Nanobody mutations against a putative pre-16S rRNA nuclease

The target was a putative pre-16S rRNA nuclease from the Parcubacteria group.

Target sequence: MKYLGIDYGEKKVGLAIGDLETRIASPYKILINNKGLLEKIKDICVKEEISKIVVGLPLTLKSSTSKQTRSVLNFIEKLKKATYLEIIEQDERLSSVYAKSLLKEMKVKHMDDDVAAMIILQSYLDEM

Starting nanobody, numbered sequentially rather than by an antibody scheme: EVQLVESGGGLVQAGGSLRLSCVASGITLGDGNQAWYRQPPGNERDWVATIRGDRTAYADSVKGRFTVSRDNAKNTLYLQMNSLEPEDTATYYCWDFTDNIWGQGTLVTVSS

This is the structural model for those sequences.
């Protein structure tokens, strides 16, 4: 079974793909956040036979009505209707020990959106 | 200098096989995290396969036909491609997670 990880942003959306049997997440693709976004995600879910989607939820120390959090939640509602898949909201602050070690190994100063999605998905897979 | 160099691409008829190699220098692949990606002509890059330690994962379109492996004695990542289809035509790239290094690619063309 394959899971899709998503790092949702206003301009770009990072995707990662994870295999439940091997429990490894891989960077998959970076999409532009435009009107065609949901259709592209649907097509990927069919192509890769995705059974569940994990979306990173940006939580802060303050704000019960964060604009970014509301934007992600609105995206999740649209995604649920478009794909008919179970959507997991993953707290981005809760990285697993292994996911943190992957970040520490990287020698890049900027994390690409698909790598960020991989960390989100890997943290979820490690919790299972 | 850290470098990944792909080879083994070429023209092959549908149903044929190719083995791609990715030789690393300046780093040791070890039991690390490496992957193959491909970019079909005029299209965006697609994920193909990942190897991490002794675990592997595959895109659904290549599962059962492609095998990723690593030979640590040769510091080389491999992609064995069997039962090739015209849709497999692409430039294939290897990638190492730790150094975030890409190879320059090797072209595979599958004719009908």
């Amino acid at each position: 079974m394959k899971y899709l990880g998503i790092d949702y942003g206003e301009k770009k959306v990072g995707l990662a793909i994870g295999d439940l049997e091997t429990r490894i997440a891989s960077p998959y693709k970076i999409l532009i956040n435009n009107k065609g976004l949901l259709e592209k995600i649907k097509d990927i879910c069919v192509k890769e036979e995705i059974s569940k989607i994990v979306v990173g939820l940006p939580l802060t120390l303050k704000s019960s009505t964060s604009k970014q959090t509301r934007s992600v939640l609105n995206f999740i509602e649209k995604l649920k209707k478009a794909t008919y898949l179970e959507i997991i909201e993953q707290d981005e602050r809760l990285s697993s020990v292994y996911a943190k070690s992957l970040l520490k190994e990287m020698k890049v100063k900027h994390m690409d959106d698909d790598v960020a999605a991989m960390i989100i998905l890997q943290s979820y897979l490690d919790e299972m | 200098e850290v470098q990944l160099v792909e080879s083994g691409g070429g023209l092959v008829q549908a149903g044929g096989s190719l083995r791609l190699s990715c030789v690393a220098s300046g780093i040791t692949l070890g039991d690390g995290n490496q992957a193959w990606y491909r970019q079909p002509p005029g299209n965006e890059r697609d994920w193909v396969a990942t190897i991490r330690g002794d675990r592997t994962a595959y895109a659904d379109s290549v599962k059962g036909r492609f095998t990723v492996s690593r030979d640590n004695a040769k510091n080389t990542l491999y992609l064995q491609m069997n039962s090739l289809e015209p849709e497999d035509t692409a430039t294939y790239y290897c990638w190492d997670f730790t150094d975030n290094i890409w190879g320059q690619g090797t072209l595979v063309t599958v004719s009908s």

All structures were computed, and each outcome came from comparing predicted interfaces, not from measurement.

Trial 1 introduced R52Y, R55S and F97M, which together were predicted to destabilize the complex severely. In the starting design, CDR2 residues R52 and R55 lay against target I24 and hydrogen-bonded to the nearby backbone, while F97 in CDR3 rested on target L102, M106 and M118. The mutant could not be placed reliably, and no single mutation could be blamed. The starting design remained the template, the running best on which each trial was built.

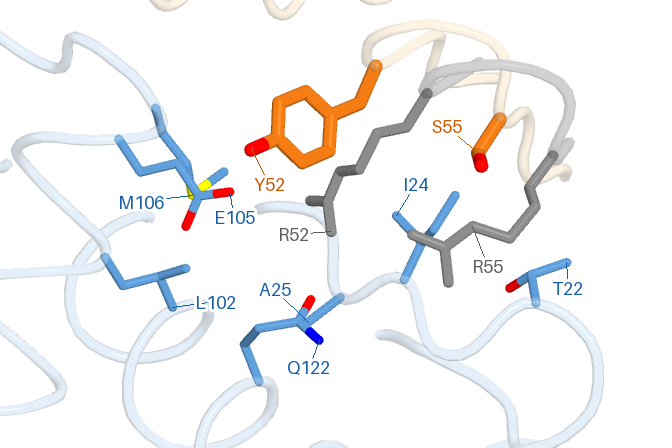
R52Y and R55S near target T22, I24, A25 and Q122, with old side chains in gray, new ones in orange and target residues in blue. Each close-up shows one of several predicted models, with close polar atoms joined by dashes; the text counts only contacts that most of the models share.

Trial 2, R52P, was predicted to be very harmful. The arginine had leaned on target I24 and Y98 and formed hydrogen bonds to Y98, Q122 and the A25 backbone. Proline cannot donate such bonds and may also have distorted CDR2, although the model gave no dependable arrangement in which to check this.

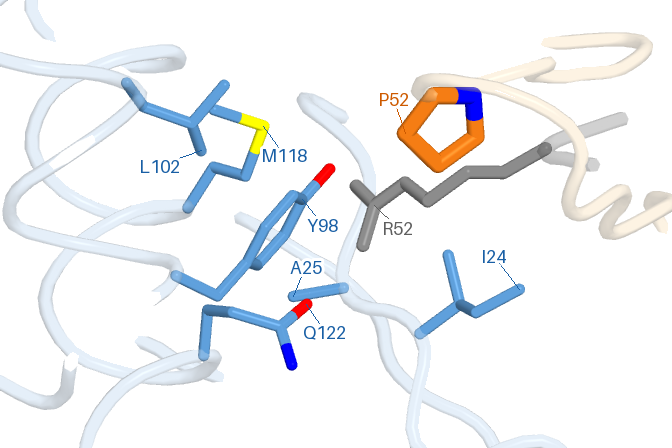
R52P beside target I24, A25, Y98 and Q122.

In trial 3, F97I was predicted to destabilize the complex. Isoleucine kept the contact with target M118 and picked up P27, but no longer reached L102 or M106. Both side chains are hydrophobic, so the loss probably reflected shape, with a broad ring spanning this patch better than a short, branched chain.

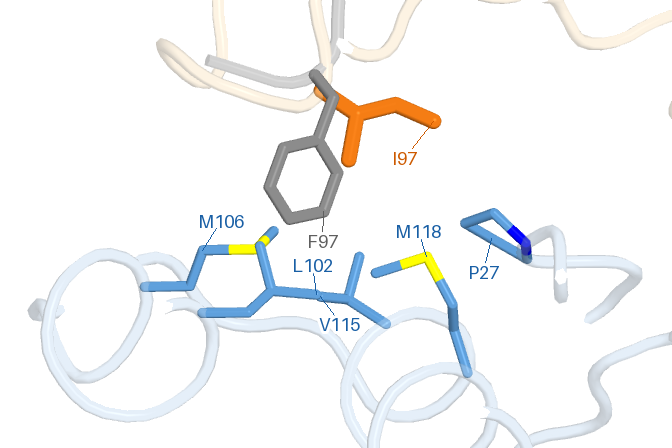
F97I among target P27, L102, M106 and M118.

Trial 4 tested R52Y alone, and it was predicted to be harmful. Tyrosine lay against target I24 and Q122 and hydrogen-bonded to D126, but made none of the arginine's hydrogen bonds. The nanobody shifted: its R55 gained a salt bridge to target D126, while its W47 left target I17 and Y28 and its Y58 lost a backbone bond to target K2. The new contacts apparently did not repay the losses.

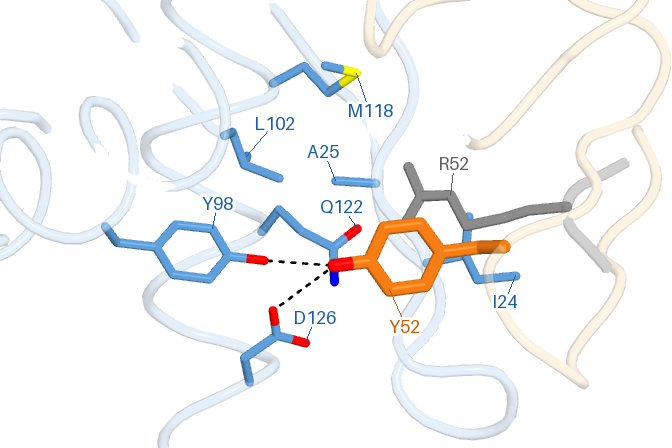
R52Y with target I24, Y98, Q122 and D126.

Trial 5 combined T56D, F97I and T98H and was predicted to destabilize the complex. Binder position 56 only grazed the target before and after. I97 again lost target L102 and M106, and the neighboring H98 settled against target E105 without the backbone hydrogen bond that T98 had made to target K107. Since F97I was unfavorable alone, the part played by the other two was unclear.

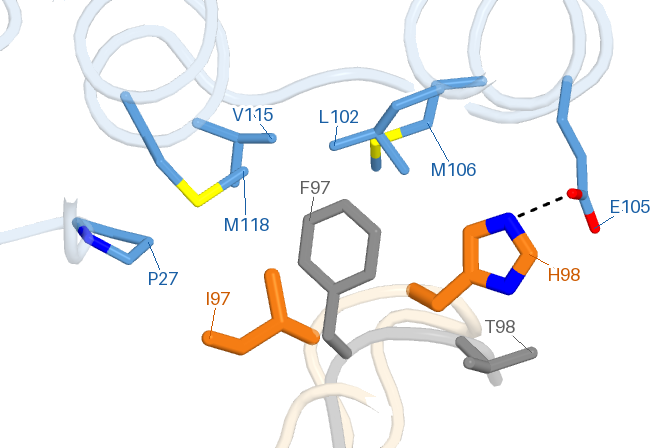
T98H and F97I near target P27, L102, E105, M106 and M118.

In trial 6, Y58F was predicted to stabilize the complex, and this variant became the template. The CDR2 residue hydrogen-bonded to target K2 through its backbone, so removing the ring's hydroxyl left that bond intact. The contacts did not explain the gain.

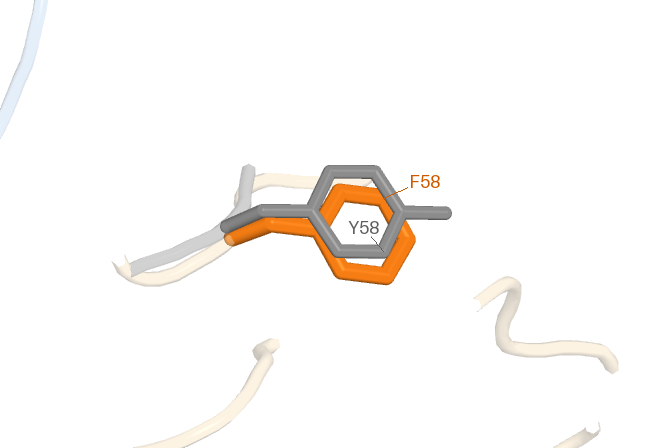
Y58F, with no target residue close enough to be drawn.

R52M, in trial 7, was predicted to be strongly destabilizing. Methionine still touched target I24 but lost the contact with Y98 and the hydrogen bonds to Q122 and the A25 backbone. It mimics the flexible stem of arginine without the polar tip, which suggested that hydrophobic contact alone was not enough here.

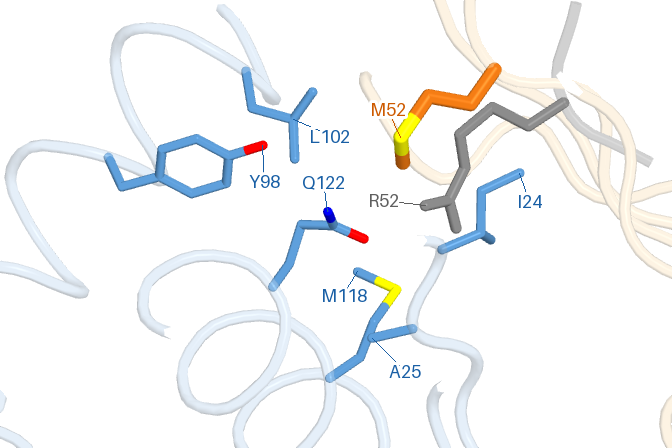
R52M beside target I24, A25, Y98 and Q122.

Trial 8 made R55N, which was predicted to do substantial harm. Asparagine stayed against target I24 but dropped the arginine's hydrogen bonds to the backbone of target T22 and R23, perhaps for lack of reach. The nanobody also moved, and the backbones of its F58 and D60 lost their bonds to target K2 and E48, respectively.

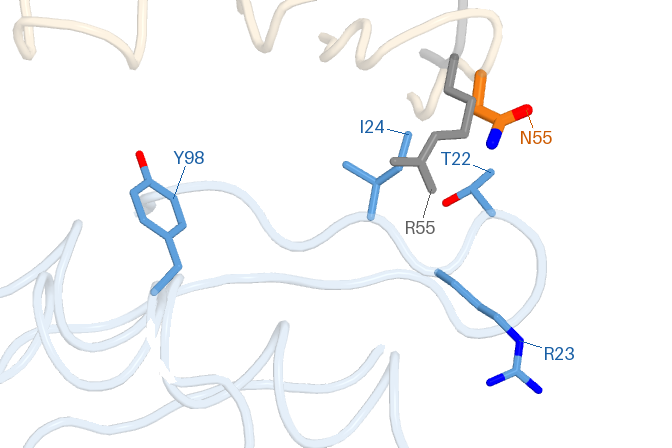
R55N next to target T22, R23 and I24.

In trial 9, R52T, F58M and A59T were together predicted to be harmful. Of the arginine's partners, T52 retained only target I24. M58 kept the backbone bond to target K2, and T59 gained a hydrogen bond to target E48 as binder D60 lost its own. Removing R52 was the likeliest cause given the earlier trials, though this one did not isolate it.

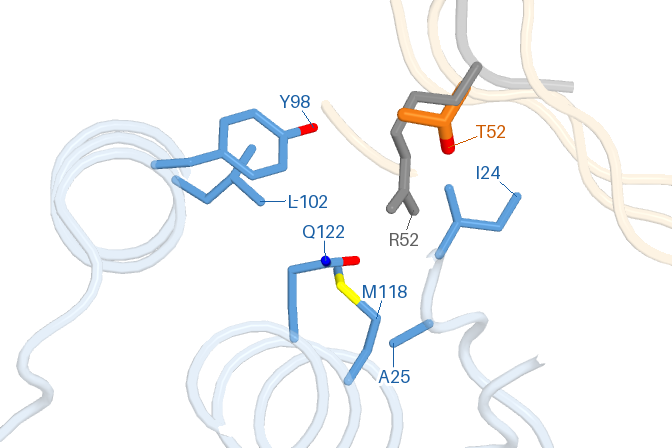
R52T with target I24, A25, Y98 and Q122.

Trial 10, T98S, was predicted to be helpful and joined Y58F in the template. Serine preserved the backbone-to-backbone hydrogen bond between CDR3 and target K107, while giving up the threonine's packing against that lysine. Losing a methyl group may have let the loop sit more comfortably, but no new contact accounted for the improvement.

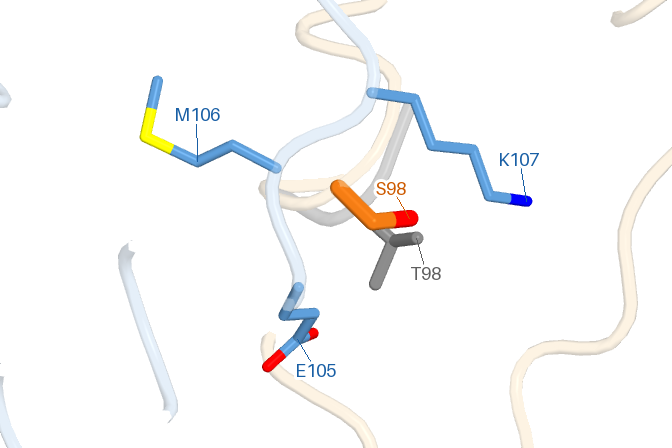
T98S alongside target E105, M106 and K107.

Trial 11 brought in N33Q, A57S and D99E, a set predicted to stabilize the complex. In CDR1, N33 had only brushed the target, whereas the longer glutamine hydrogen-bonded to the backbone of target A25. Binder position 57 traded contact with target I24 for D19. In CDR3, E99 kept the salt bridge to target K107 and also lay against that residue. Binder R52 lost its bond to target Q122. The added reach at 33 and 99 plausibly helped, but none of the mutations was tested alone. All three entered the template.

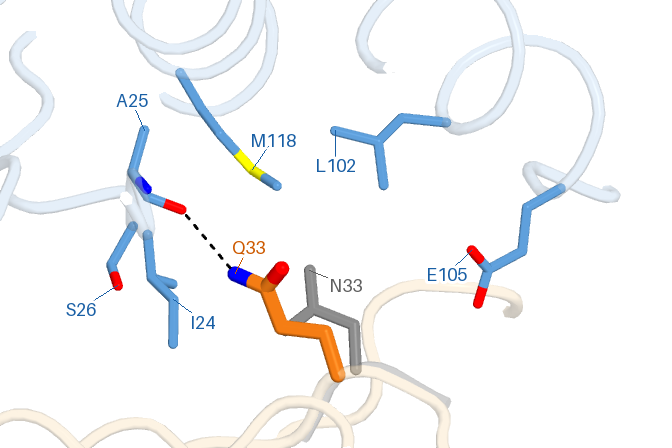
N33Q near target A25, E105 and M118.

In trial 12, R55M, S98D and N100F were predicted to destabilize the complex greatly. M55 touched target T22 without bonding to its backbone, and D98 lost the backbone bond to target K107. F100 met target M106 and V115 in place of the asparagine's hydrogen bond to D112. Framework salt bridges from E44 to target K29 and from D46 to target K47 also disappeared. Added hydrophobic contact seemed a poor exchange for these polar links.

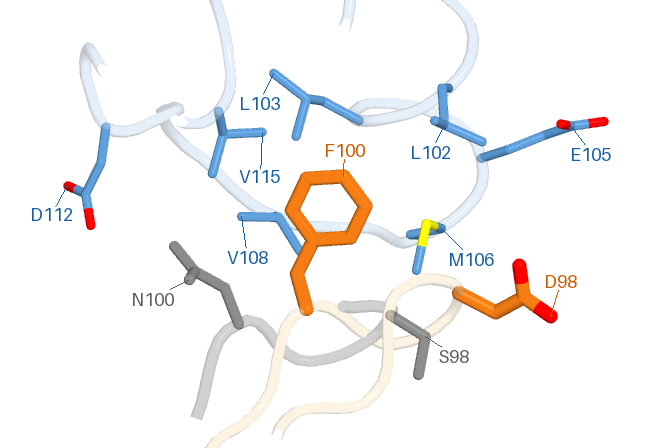
N100F and S98D among target M106, V108, D112 and V115.

Trial 13, L29F, was predicted to be harmless but of no clear benefit. Neither side chain at this CDR1 position made lasting contact with the target, which fitted the neutral result. The template kept leucine.

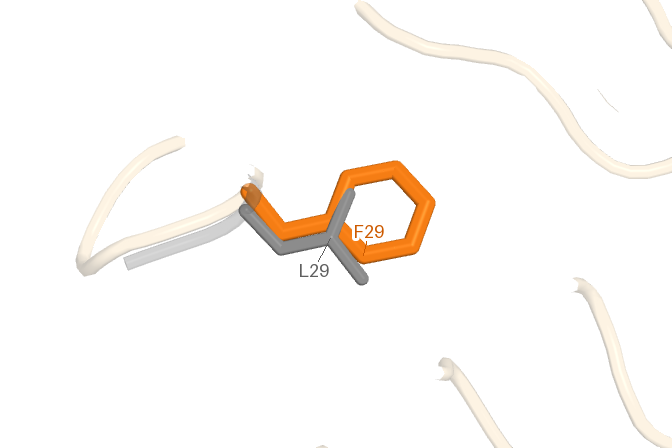
L29F, with no target residue near enough to appear.

For trial 14, the combination of R55N, S98K and N100K was predicted to be very harmful. The template residues had hydrogen-bonded to target T22, K107 and D112, respectively, and the mutant's placement was too uncertain to show what replaced those bonds. R55N had been very damaging alone in an earlier template, so the lysines could not be judged separately.

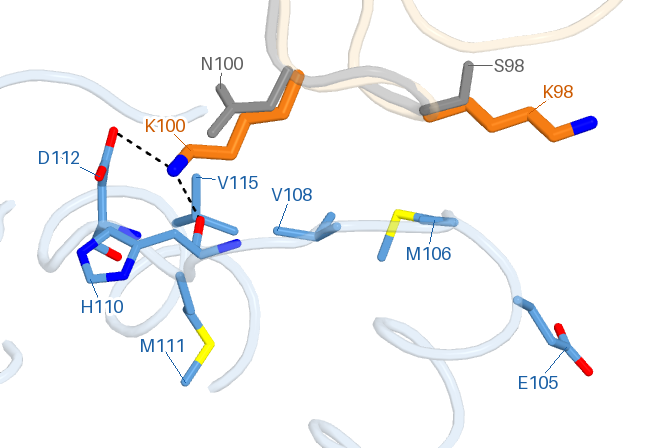
N100K and S98K near target E105, M106, V108 and D112.

In trial 15, R55H was predicted to destabilize the complex. The histidine ring rested on target T22 and I24 but did not reproduce the hydrogen bond to the T22 backbone. As with asparagine and methionine, mere contact with this stretch seemed unable to replace a long, charged hydrogen-bond donor.

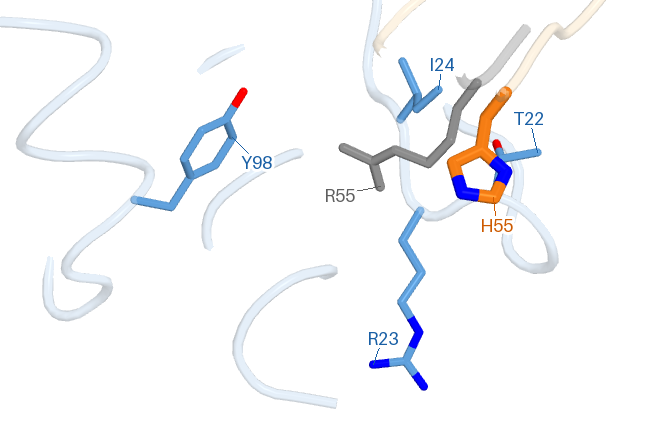
R55H beside target T22, R23 and I24.

Trial 16 made S57N, which was predicted to leave stability about the same. Where serine had simply touched target D19, asparagine hydrogen-bonded to it and to the backbone of target I24. These bonds may only have offset the cost of taking an amide out of water. Serine stayed in the template.

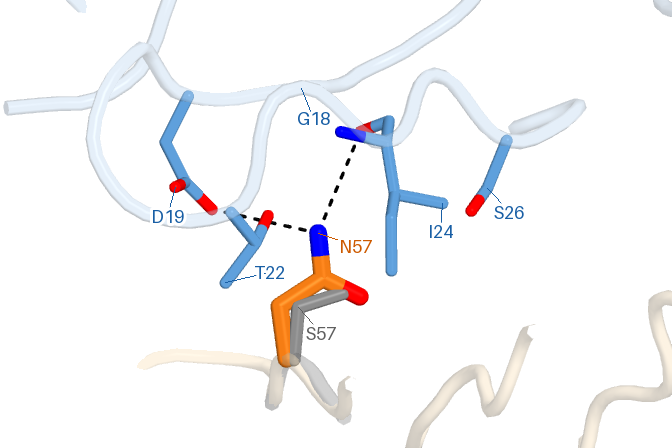
S57N with target G18, D19, T22 and I24.

S57K, in trial 17, was predicted to be severely destabilizing. Lysine might have been expected to pair with the serine's neighbor, target D19, but no trustworthy binding geometry emerged. Since alanine, serine and asparagine had all been accommodated, lysine was possibly too long for the space.

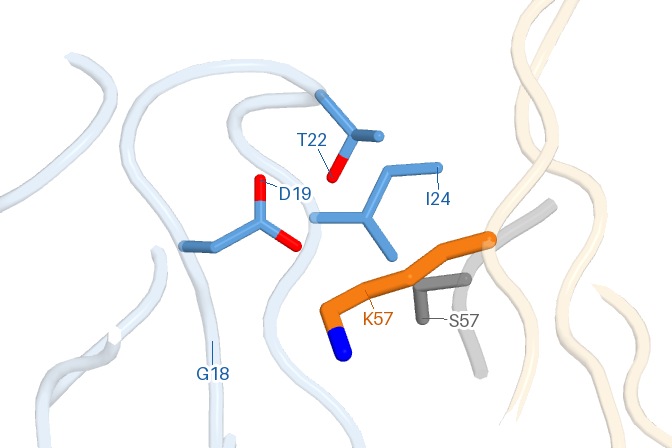
S57K next to target G18, D19, T22 and I24.

Trial 18 combined F58I, F97V and N100W and was predicted to be highly harmful. I58 kept the backbone bond to target K2. V97 only skimmed target M106, where phenylalanine had covered L102, E105, M106 and M118. W100 lay on target V108 and V115 instead of bonding to D112, and binder S98 lost its backbone bond to target K107. Shrinking residue 97 probably contributed, as in trial 3, but its share could not be separated.

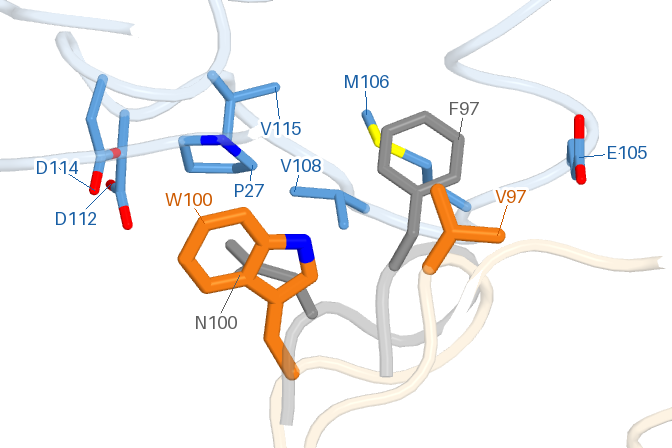
N100W and F97V among target M106, V108, D112 and V115.

The best design overall was the template from trial 11, carrying N33Q, A57S, Y58F, T98S and D99E. Its interface was modelled with confidence, and it was predicted to form a much more stable complex than the starting nanobody.

Final sequence: EVQLVESGGGLVQAGGSLRLSCVASGITLGDGQQAWYRQPPGNERDWVATIRGDRTSFADSVKGRFTVSRDNAKNTLYLQMNSLEPEDTATYYCWDFSENIWGQGTLVTVSS

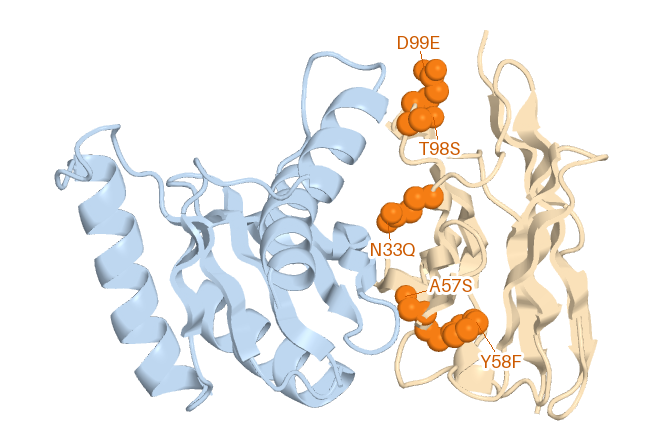
The whole final complex, with the target in pale blue, the binder in pale orange and side chains that differ from the start as orange spheres.

Taken together, the predictions favored arginine at binder positions 52 and 55, where long stems lay against target I24 and polar tips bonded to the surrounding residues. In the final model, R52 reached target Y98 and E105, and R55 reached the target T22 backbone. They also favored phenylalanine at 97, spread over target L102, M106 and M118. Binder Y37, E44, R45, D46, W47, T50 and W95 engaged the target strand from S26 to K29, although none was varied.

Around this core, the predictions favored conservative changes: phenylalanine at 58, serine at 98 with its backbone bonded to target K107, and, as a group, glutamine at 33, serine at 57 and glutamate at 99. N100 hydrogen-bonded to target D112 and was replaced only within unfavorable combinations. The changes to avoid, by these predictions, were replacing either arginine, putting a smaller branched side chain at 97 and placing lysine at 57.